# Antibody variants against UPF0235 protein CVT80_05070

The target is UPF0235 protein CVT80_05070 from Alphaproteobacteria.

Target sequence (residues cited without a chain prefix): MAARPRVSAEFDPAPFLDGTPFAVRATPRAGAEALRCEPGPPPVLHVRVTAPPDAGRANAAVVALLARALGVPKTRLELLRGGSGRDKLFRVRP

Starting Fv (heavy chain HC and light chain LC, each numbered sequentially): VH: EVQLVESGAEVKKPGSSVKVSCKASGYTLSNYYMHWVRQAPGQGLEWMGGIILVSGTTYYAQKFQGRVTITADESTSTAYMELSSLRSEDTAVYYCARERLDGKDGKAVWGQGTTVTVSS VL: QSALTQPASVSGSLGQSVTISCTGTSSDVGDIFFVSWYQQHPGKAPNLMIYEDKRASGVSNRFSGSKSGNTASLTISGLQAEDEADYYCSSYQINFTSVFGGGTKLTVL

Predicted complex (target, then binder):
């Protein structure tokens, strides 16, 4: 049973919901799922997932965590760049 | 097939402004980033700024902050770049370019460039 | 500061391979976010060749791109006369602005 991701009570998803791209730095094979916002300019979402570092499984875990943290369906999240790397560019389709 | 058509060449005096247009033939997609890039004679490419069409969010190179304004009119599929307080060093070819945010079509489409000459 | 450094020129013989480097010049270079490569023939607009590790549509498999640390590389194998051109790298910076390298003139011998 997967642990709930840790998200700061101060995390505000609103700036990430207008279709403007945002940066994500992913850490695979972490001990627990977590999301942290490094304030800007520009803000960077640091995402820790327990999935192994292979791109397909890591990306799926990152998308699932982002969808929960942002309060949107996974189908609105779009990986724009960085499919095989730790540095990724996402957006939420309006 | 999409083409970017830029406005015609311009000759300007120092201290004035220029506004270059870039019209996409066909249609404008909300999934695009429109860029403005210039090239002075005999020199390299220099990124000036861009606009994320879906949100209208603009980004500017620090060198041009305060002198450049980038806008877009989705109803006419046209982006604009206005450069103010022109100097002789602004003589260049000005390109617009459009890329998908996700890169999925594997393309960036470039206009053919607009020559701006700044002379006293 | 975020700047991209390319060699001013490289050369190679027909049929051989060349590699063009693109290196950041500041402590932010490890933050070169996503690199692209453009080819420009004289008097023409640039043409996208590589974005990240992928070839642009219609680009020959003789062109490949890679990145290691703060250095990106464009490799052209099986050099042909038509490859003689200027080549530019570009990268999105962490603040979603973009930057070009200074350009590399490739001469085919």
């Amino acid at each position: 049973m997967a642990a709930r991701p840790r998200v700061s009570a101060e995390f505000d998803p609103a700036p990430f919901l207008d279709g403007t791209p945002f940066a994500v730095r992913a850490t695979p094979r972490a001990g627990a799922e977590a999301l942290r916002c490094e304030p800007g300019p520009p803000p960077v979402l640091h995402v820790r997932v327990t999935a192994p570092p292979d791109a397909g499984r890591a990306n799926a875990a990152v998308v699932a965590l982002l969808a929960r943290a942002l309060g949107v369906p996974k189908t609105r999240l779009e990986l724009l760049r960085g499919g095989s790397g730790r540095d990724k560019l996402f957006r939420v389709r309006p | 097939e999409v083409q970017l058509v830029e406005s015609g060449a311009e000759v300007k005096k120092p201290g004035s402004s220029v506004k270059v247009s870039c019209k996409a033939s066909g249609y404008t997609l909300s999934n695009y980033y429109m860029h403005w890039v210039r090239q002075a004679p005999g020199q390299g490419l220099e990124w000036m700024g861009g606009i994320i069409l879906v949100s209208g969010t603009t980004y500017y190179a620090q060198k041009f902050q305060g002198r450049v304004t980038i806008t877009a009119d989705e109803s006419t599929s046209t982006a604009y770049m206005e450069l103010s307080s022109l100097r002789s060093e602004d003589t260049a070819v000005y390109y617009c370019a459009r890329e998908r945010l996700d890169g999925k079509d594997g393309k960036a489409v470039w206009g053919q460039g607009t020559t701006v000459t700044v002379s006293s | 500061q975020s700047a991209l450094t390319q060699p001013a020129s490289v050369s190679g013989s027909l049929g051989q391979s060349v590699t063009i480097s693109c290196t950041g010049t500041s402590s932010d270079v490890g933050d070169i976010f996503f690199v692209s490569w453009y080819q420009q023939h004289p008097g023409k607009a640039p043409n996208l060749m590589i974005y990240e590790d992928k070839r642009a549509s219609g680009v020959s498999n003789r062109f490949s791109g890679s990145k290691s640390g703060n250095t990106a590389s464009l490799t052209i194998s099986g050099l042909q006369a038509e490859d003689e051109a200027d080549y530019y790298c570009s990268s999105y910076q962490i603040n979603f602005t973009s930057v070009f390298g200074g350009g590399t003139k490739l001469t085919v011998l």

None of these antibodies has been made or assayed, so all structures and outcomes are predictions.

## Around target R81 and T20

HC G103→S + LC F34→H ranks lower than the starting design, which remains the current lead. In CDR-L1, LC F34 lies against target R81, G82, D87, K88 and L89, whereas HC G103 in CDR-H3 only grazes R81. The variant cannot be placed reliably, but a smaller, more polar ring plausibly covers that patch less well.

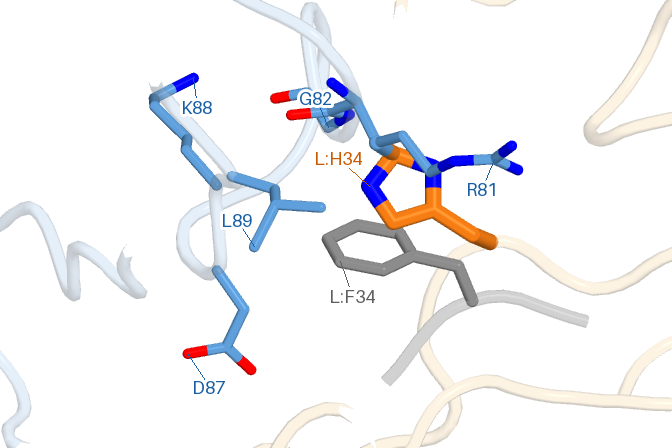
LC F34→H beside target R81, G82 and D87–L89, with the old side chain gray, the new one orange and the target blue. Throughout, dashed lines are the polar contacts of just the one model drawn; the text follows the consensus of the predictions, so the two can differ.

HC V54→T + HC R100→H + HC G103→D is predicted to be harmful. HC V54 in CDR-H2 rests on target G19 and P94, while both CDR-H3 residues merely brush R81. Threonine adds a hydroxyl to a nonpolar contact, though without a trustworthy model of the complex the cause stays open.

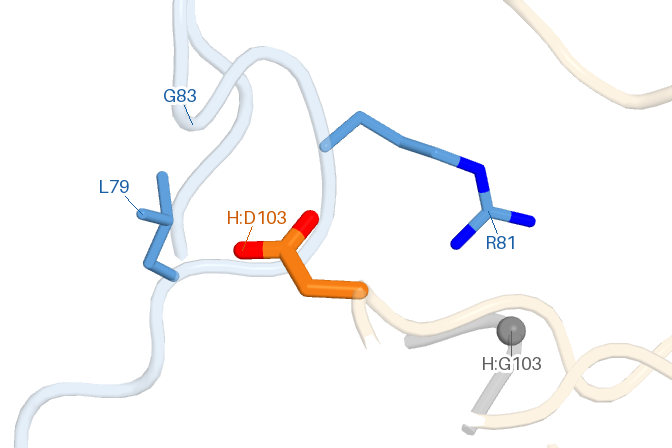
HC G103→D, overlaid on the earlier design's pose, with target L79, R81 and G83.

HC S30→G + HC S55→R scores below the current lead. HC S30 in CDR-H1 hardly reaches target R91, but HC S55 in CDR-H2 hydrogen-bonds to T20. Arginine may be too long to replace that bond, although this variant's placement is also uncertain.

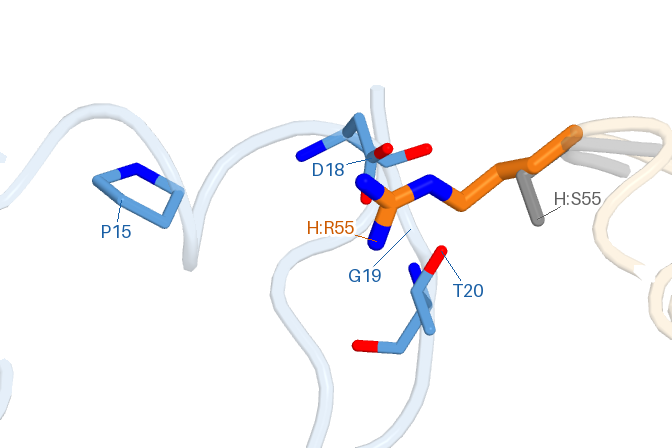
HC S55→R, overlaid on the earlier design's pose, with target P15 and D18–T20.

## CDR-L3 and the heavy-chain loops

With HC G103→E + LC I94→L + LC F96→L, the modelled interface improves, and this becomes the current lead. HC E103 lies along target L80 and R81 and hydrogen-bonds to the R81 backbone, where glycine offered almost nothing. In CDR-L3, LC L94 trades V44 for A23, and LC L96 keeps L89 but loses P21. The added CDR-H3 contact is a plausible cause, though no mutation is isolated.

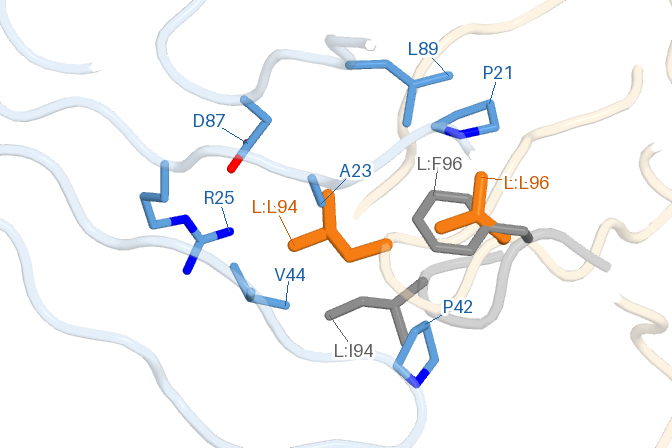
LC I94→L + LC F96→L among target P21, A23, V44 and L89.

HC T57→K + LC L94→I ranks higher and is carried forward. The CDR-H2 lysine keeps threonine's packing against target T20 and has the length and charge to add a salt bridge with D18. LC I94 touches V44 as well as A23, and LC L96 picks up P21, so either chain could contribute.

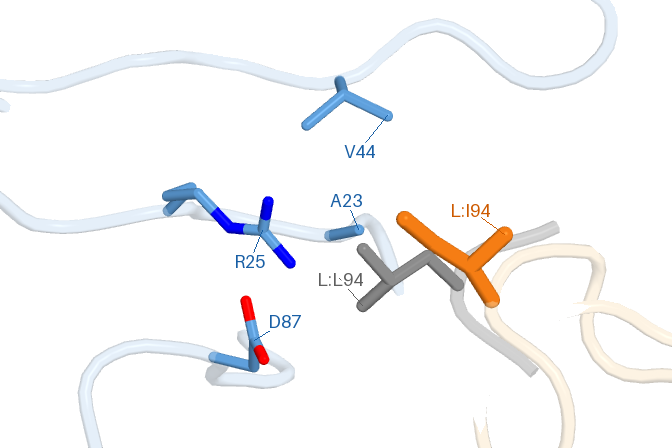
LC L94→I beside target A23, R25, V44 and D87.

The predicted effect of HC N31→D + HC E103→Q is positive, and both mutations are kept. In CDR-H1, a hydrogen bond to target R91 becomes salt bridges with R91 and R93, a natural setting for a carboxylate. HC Q103 still lies against R81 and adds a hydrogen bond to it. Elsewhere, HC V54 gains contact with P94 and HC D102 with L80, while LC I94 leaves V44.

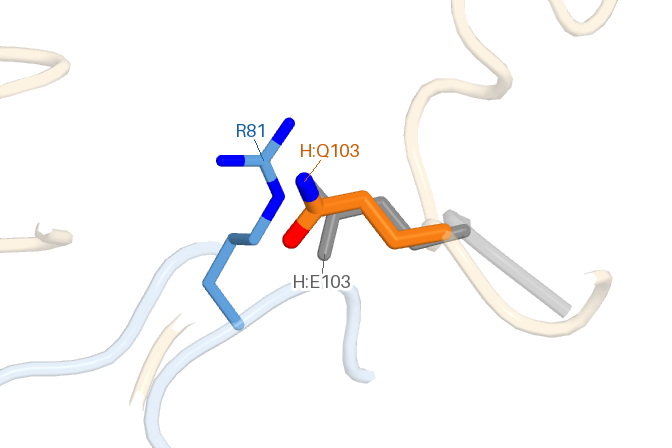
HC E103→Q next to target R81.

## CDR-H3 and the target strand at L80

HC R100→E + LC Y92→D is predicted to be harmless but no better, so the current lead stands. LC Y92 in CDR-L3 covers target R81 and L89, and aspartate swaps that packing for a salt bridge with R81. HC E100 finds no lasting partner, and HC L101 loses L80 while gaining a backbone hydrogen bond to R91. The gains and losses may simply cancel.

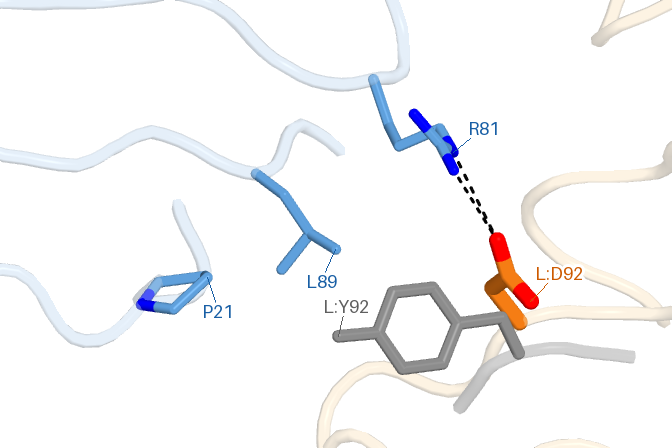
LC Y92→D with target P21, R81 and L89.

The modelled interface deteriorates with HC L101→I + HC D102→N + LC L96→Q. HC L101 touches target P21, L80 and R91 and bonds to R81 through its own backbone, but the β-branched isoleucine retains only L80. HC N102 gains a hydrogen bond to E78, and LC Q96 one to the P21 backbone. These apparently do not make up for the leucines.

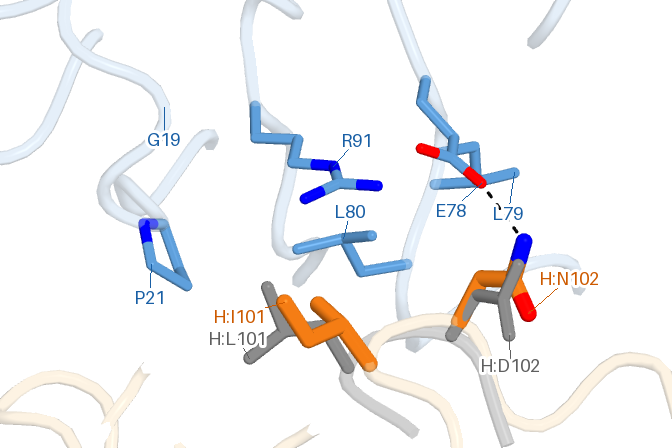
HC L101→I + HC D102→N near target P21, E78, L80 and R91.

HC D102→S + LC Y92→L + LC I94→L scores above the current lead and replaces it. Serine gives up firm contact with target L80 but removes a negative charge near E78, which may ease repulsion. LC L92 keeps L89 and releases R81, against which LC E52 now settles, and LC L94 stays on A23. HC D31 loses its R93 bridge and HC Q103 its R81 hydrogen bond, so the contacts explain the gain only partly.

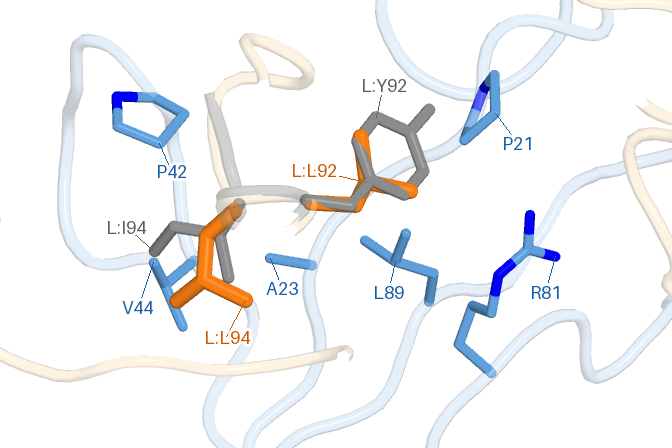
LC Y92→L + LC I94→L around target A23, V44, R81 and L89.

For HC R100→S + HC Q103→E + HC G106→A, all in CDR-H3, the predicted effect is negative. HC positions 100 and 106 have little or no target contact before or after. HC E103 adds hydrogen bonds to the backbone of L80, G82 and G83, but HC L101 loses its bond to R81 and its packing against R91. The loop may have shifted at that leucine's expense.

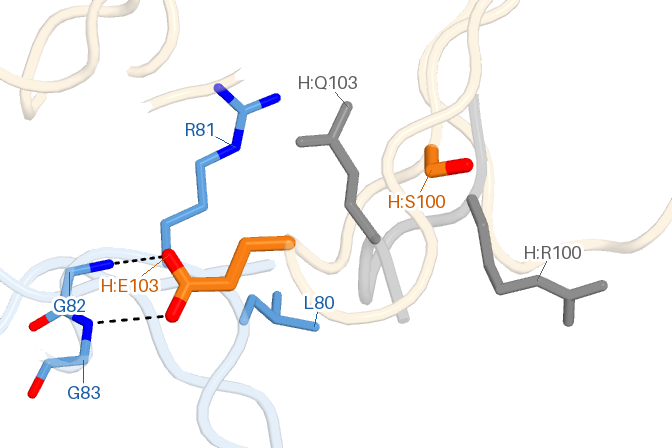
HC R100→S + HC Q103→E along target L80–G83.

## The flanking loops and the pocket around R81

HC V54→H + HC Q103→E + LC N95→S ranks lower than the current lead. Histidine keeps target G19 and bonds to the D18 backbone but gives up P94, while LC S95 in CDR-L3 preserves the contact with P42. HC E103 loses its hold on R81, and HC L101 again parts from R91. That repetition casts suspicion on replacing the glutamine, without proving it responsible.

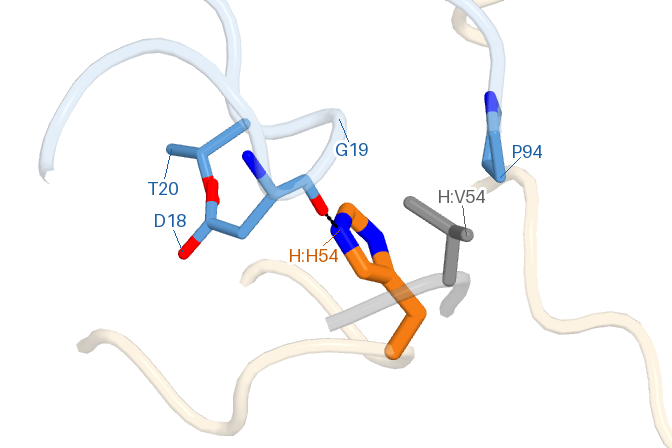
HC V54→H beside target D18–T20 and P94.

LC E52→S + LC D53→N + LC L96→Y scores far below the current lead. In CDR-L2, LC E52 leans on target R81 and hydrogen-bonds to the G82 backbone, and LC D53 skims S84. Neither replacement holds a contact. Since LC Y96 keeps P21 and L89 and even bonds to the P21 backbone, losing the glutamate looks the likelier cause.

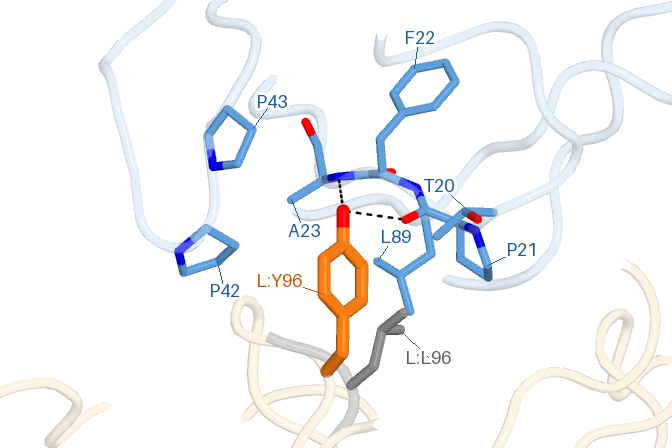
LC L96→Y among target P21, A23, P42 and L89.

HC D31→S + HC S102→G + LC L94→I is predicted to be harmful. The CDR-H1 salt bridge to target R91 dwindles to a glancing contact. HC G102 stays marginal, like the serine before it, and LC I94 adds P42 to A23. The lost charge pair probably matters, though glycine could also loosen CDR-H3.

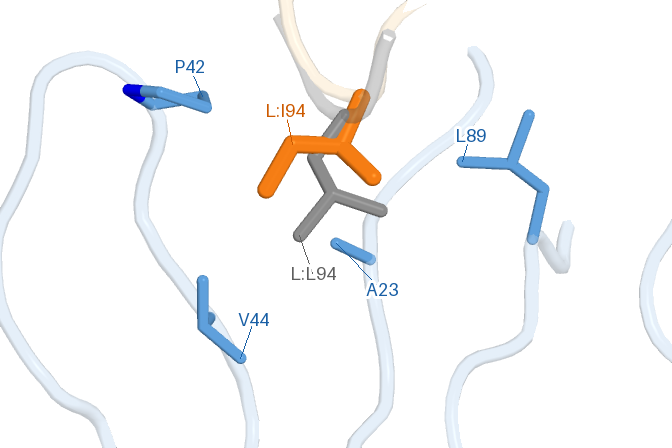
LC L94→I with target A23, P42, V44 and L89.

With HC S30→Y + LC E52→L + LC N95→Q, the modelled interface deteriorates sharply. The backbone hydrogen bond from HC S30 to target R91 disappears, while LC Q95 still meets P42. LC L52 keeps the packing against R81, but its side chain cannot bond to G82, and LC F34 loses G82 too. Another large drop involving LC E52 suggests that its polar tip matters more than bulk alone.

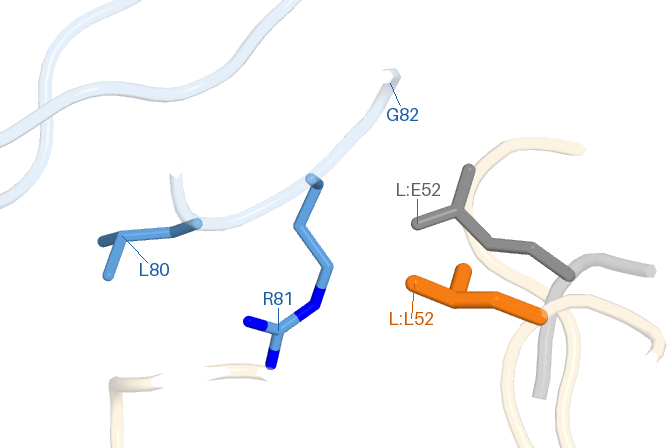
LC E52→L beside target L80, R81 and G82.

HC E99→D + HC Q103→H ranks about level with the current lead and is not adopted. The shorter acid in CDR-H3 no longer bridges to target R81, while histidine keeps glutamine's packing there and adds a hydrogen bond. Either one offsets the other, or the salt bridge contributes little.

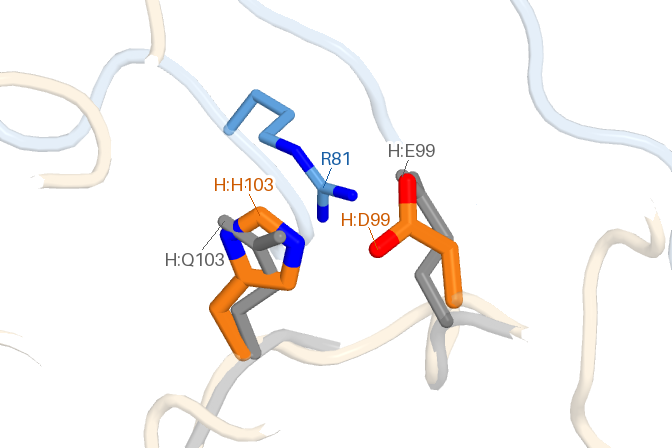
HC E99→D + HC Q103→H around target R81.

HC D31→T + HC K57→D + LC L94→F has a negative predicted effect. The salt bridges to target R91 and D18 both vanish, and HC D57 brings a like charge toward D18. Nearby, HC V54 loses G19 and HC S55 its bond to T20. LC F94 extends beyond A23 to V44 and D87, seemingly too little compensation.

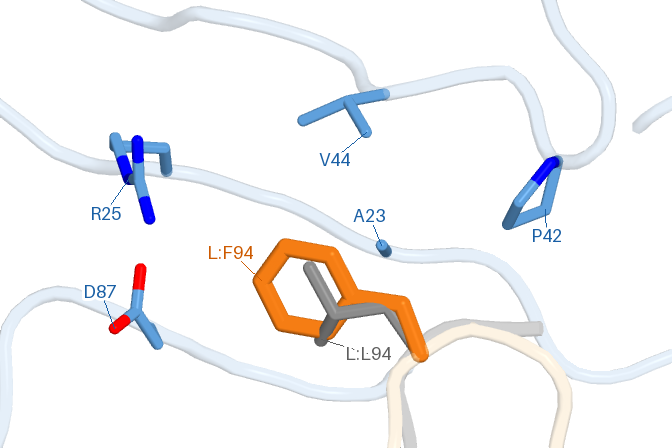
LC L94→F among target A23, V44 and D87.

## The whole interface

The best design is the variant produced by HC D102→S + LC Y92→L + LC I94→L, and it ranks far higher than the start. In all, it carries HC N31→D + HC T57→K + HC D102→S + HC G103→Q + LC Y92→L + LC I94→L + LC F96→L, and its interface is modelled with confidence.

Final sequence: VH: EVQLVESGAEVKKPGSSVKVSCKASGYTLSDYYMHWVRQAPGQGLEWMGGIILVSGKTYYAQKFQGRVTITADESTSTAYMELSSLRSEDTAVYYCARERLSQKDGKAVWGQGTTVTVSS VL: QSALTQPASVSGSLGQSVTISCTGTSSDVGDIFFVSWYQQHPGKAPNLMIYEDKRASGVSNRFSGSKSGNTASLTISGLQAEDEADYYCSSLQLNLTSVFGGGTKLTVL

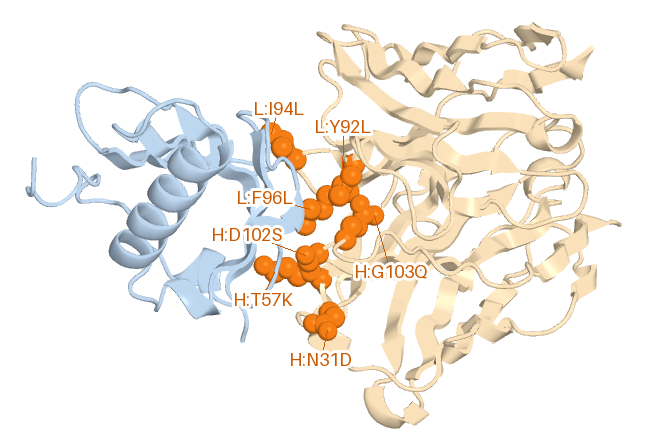
The final complex, with the target pale blue, the binder pale orange and side chains that differ from the start as orange spheres.

The predictions favor a binder that surrounds target R81 and its neighbours. That means an aromatic ring at LC 34, a glutamate at LC 52 reaching the G82 backbone, and a leucine at HC 101 spanning P21, L80 and R91. Glutamine suits HC 103, where histidine also appears tolerated. At the edges they favor complementary charges, with an acid at HC 31 facing R91 and a lysine at HC 57 facing D18. Leucines at LC 92, 94 and 96 cover the nonpolar P21, A23 and L89, while compact side chains fit HC 30, 54, 55 and 102.

They argue most strongly against replacing LC E52, and also against disturbing HC L101, removing the edge salt bridges or placing acids near target D18 and E78. Extra hydrogen bonds often fail to offset the loss of these contacts. Because every variant combines mutations, each single-position preference remains an inference.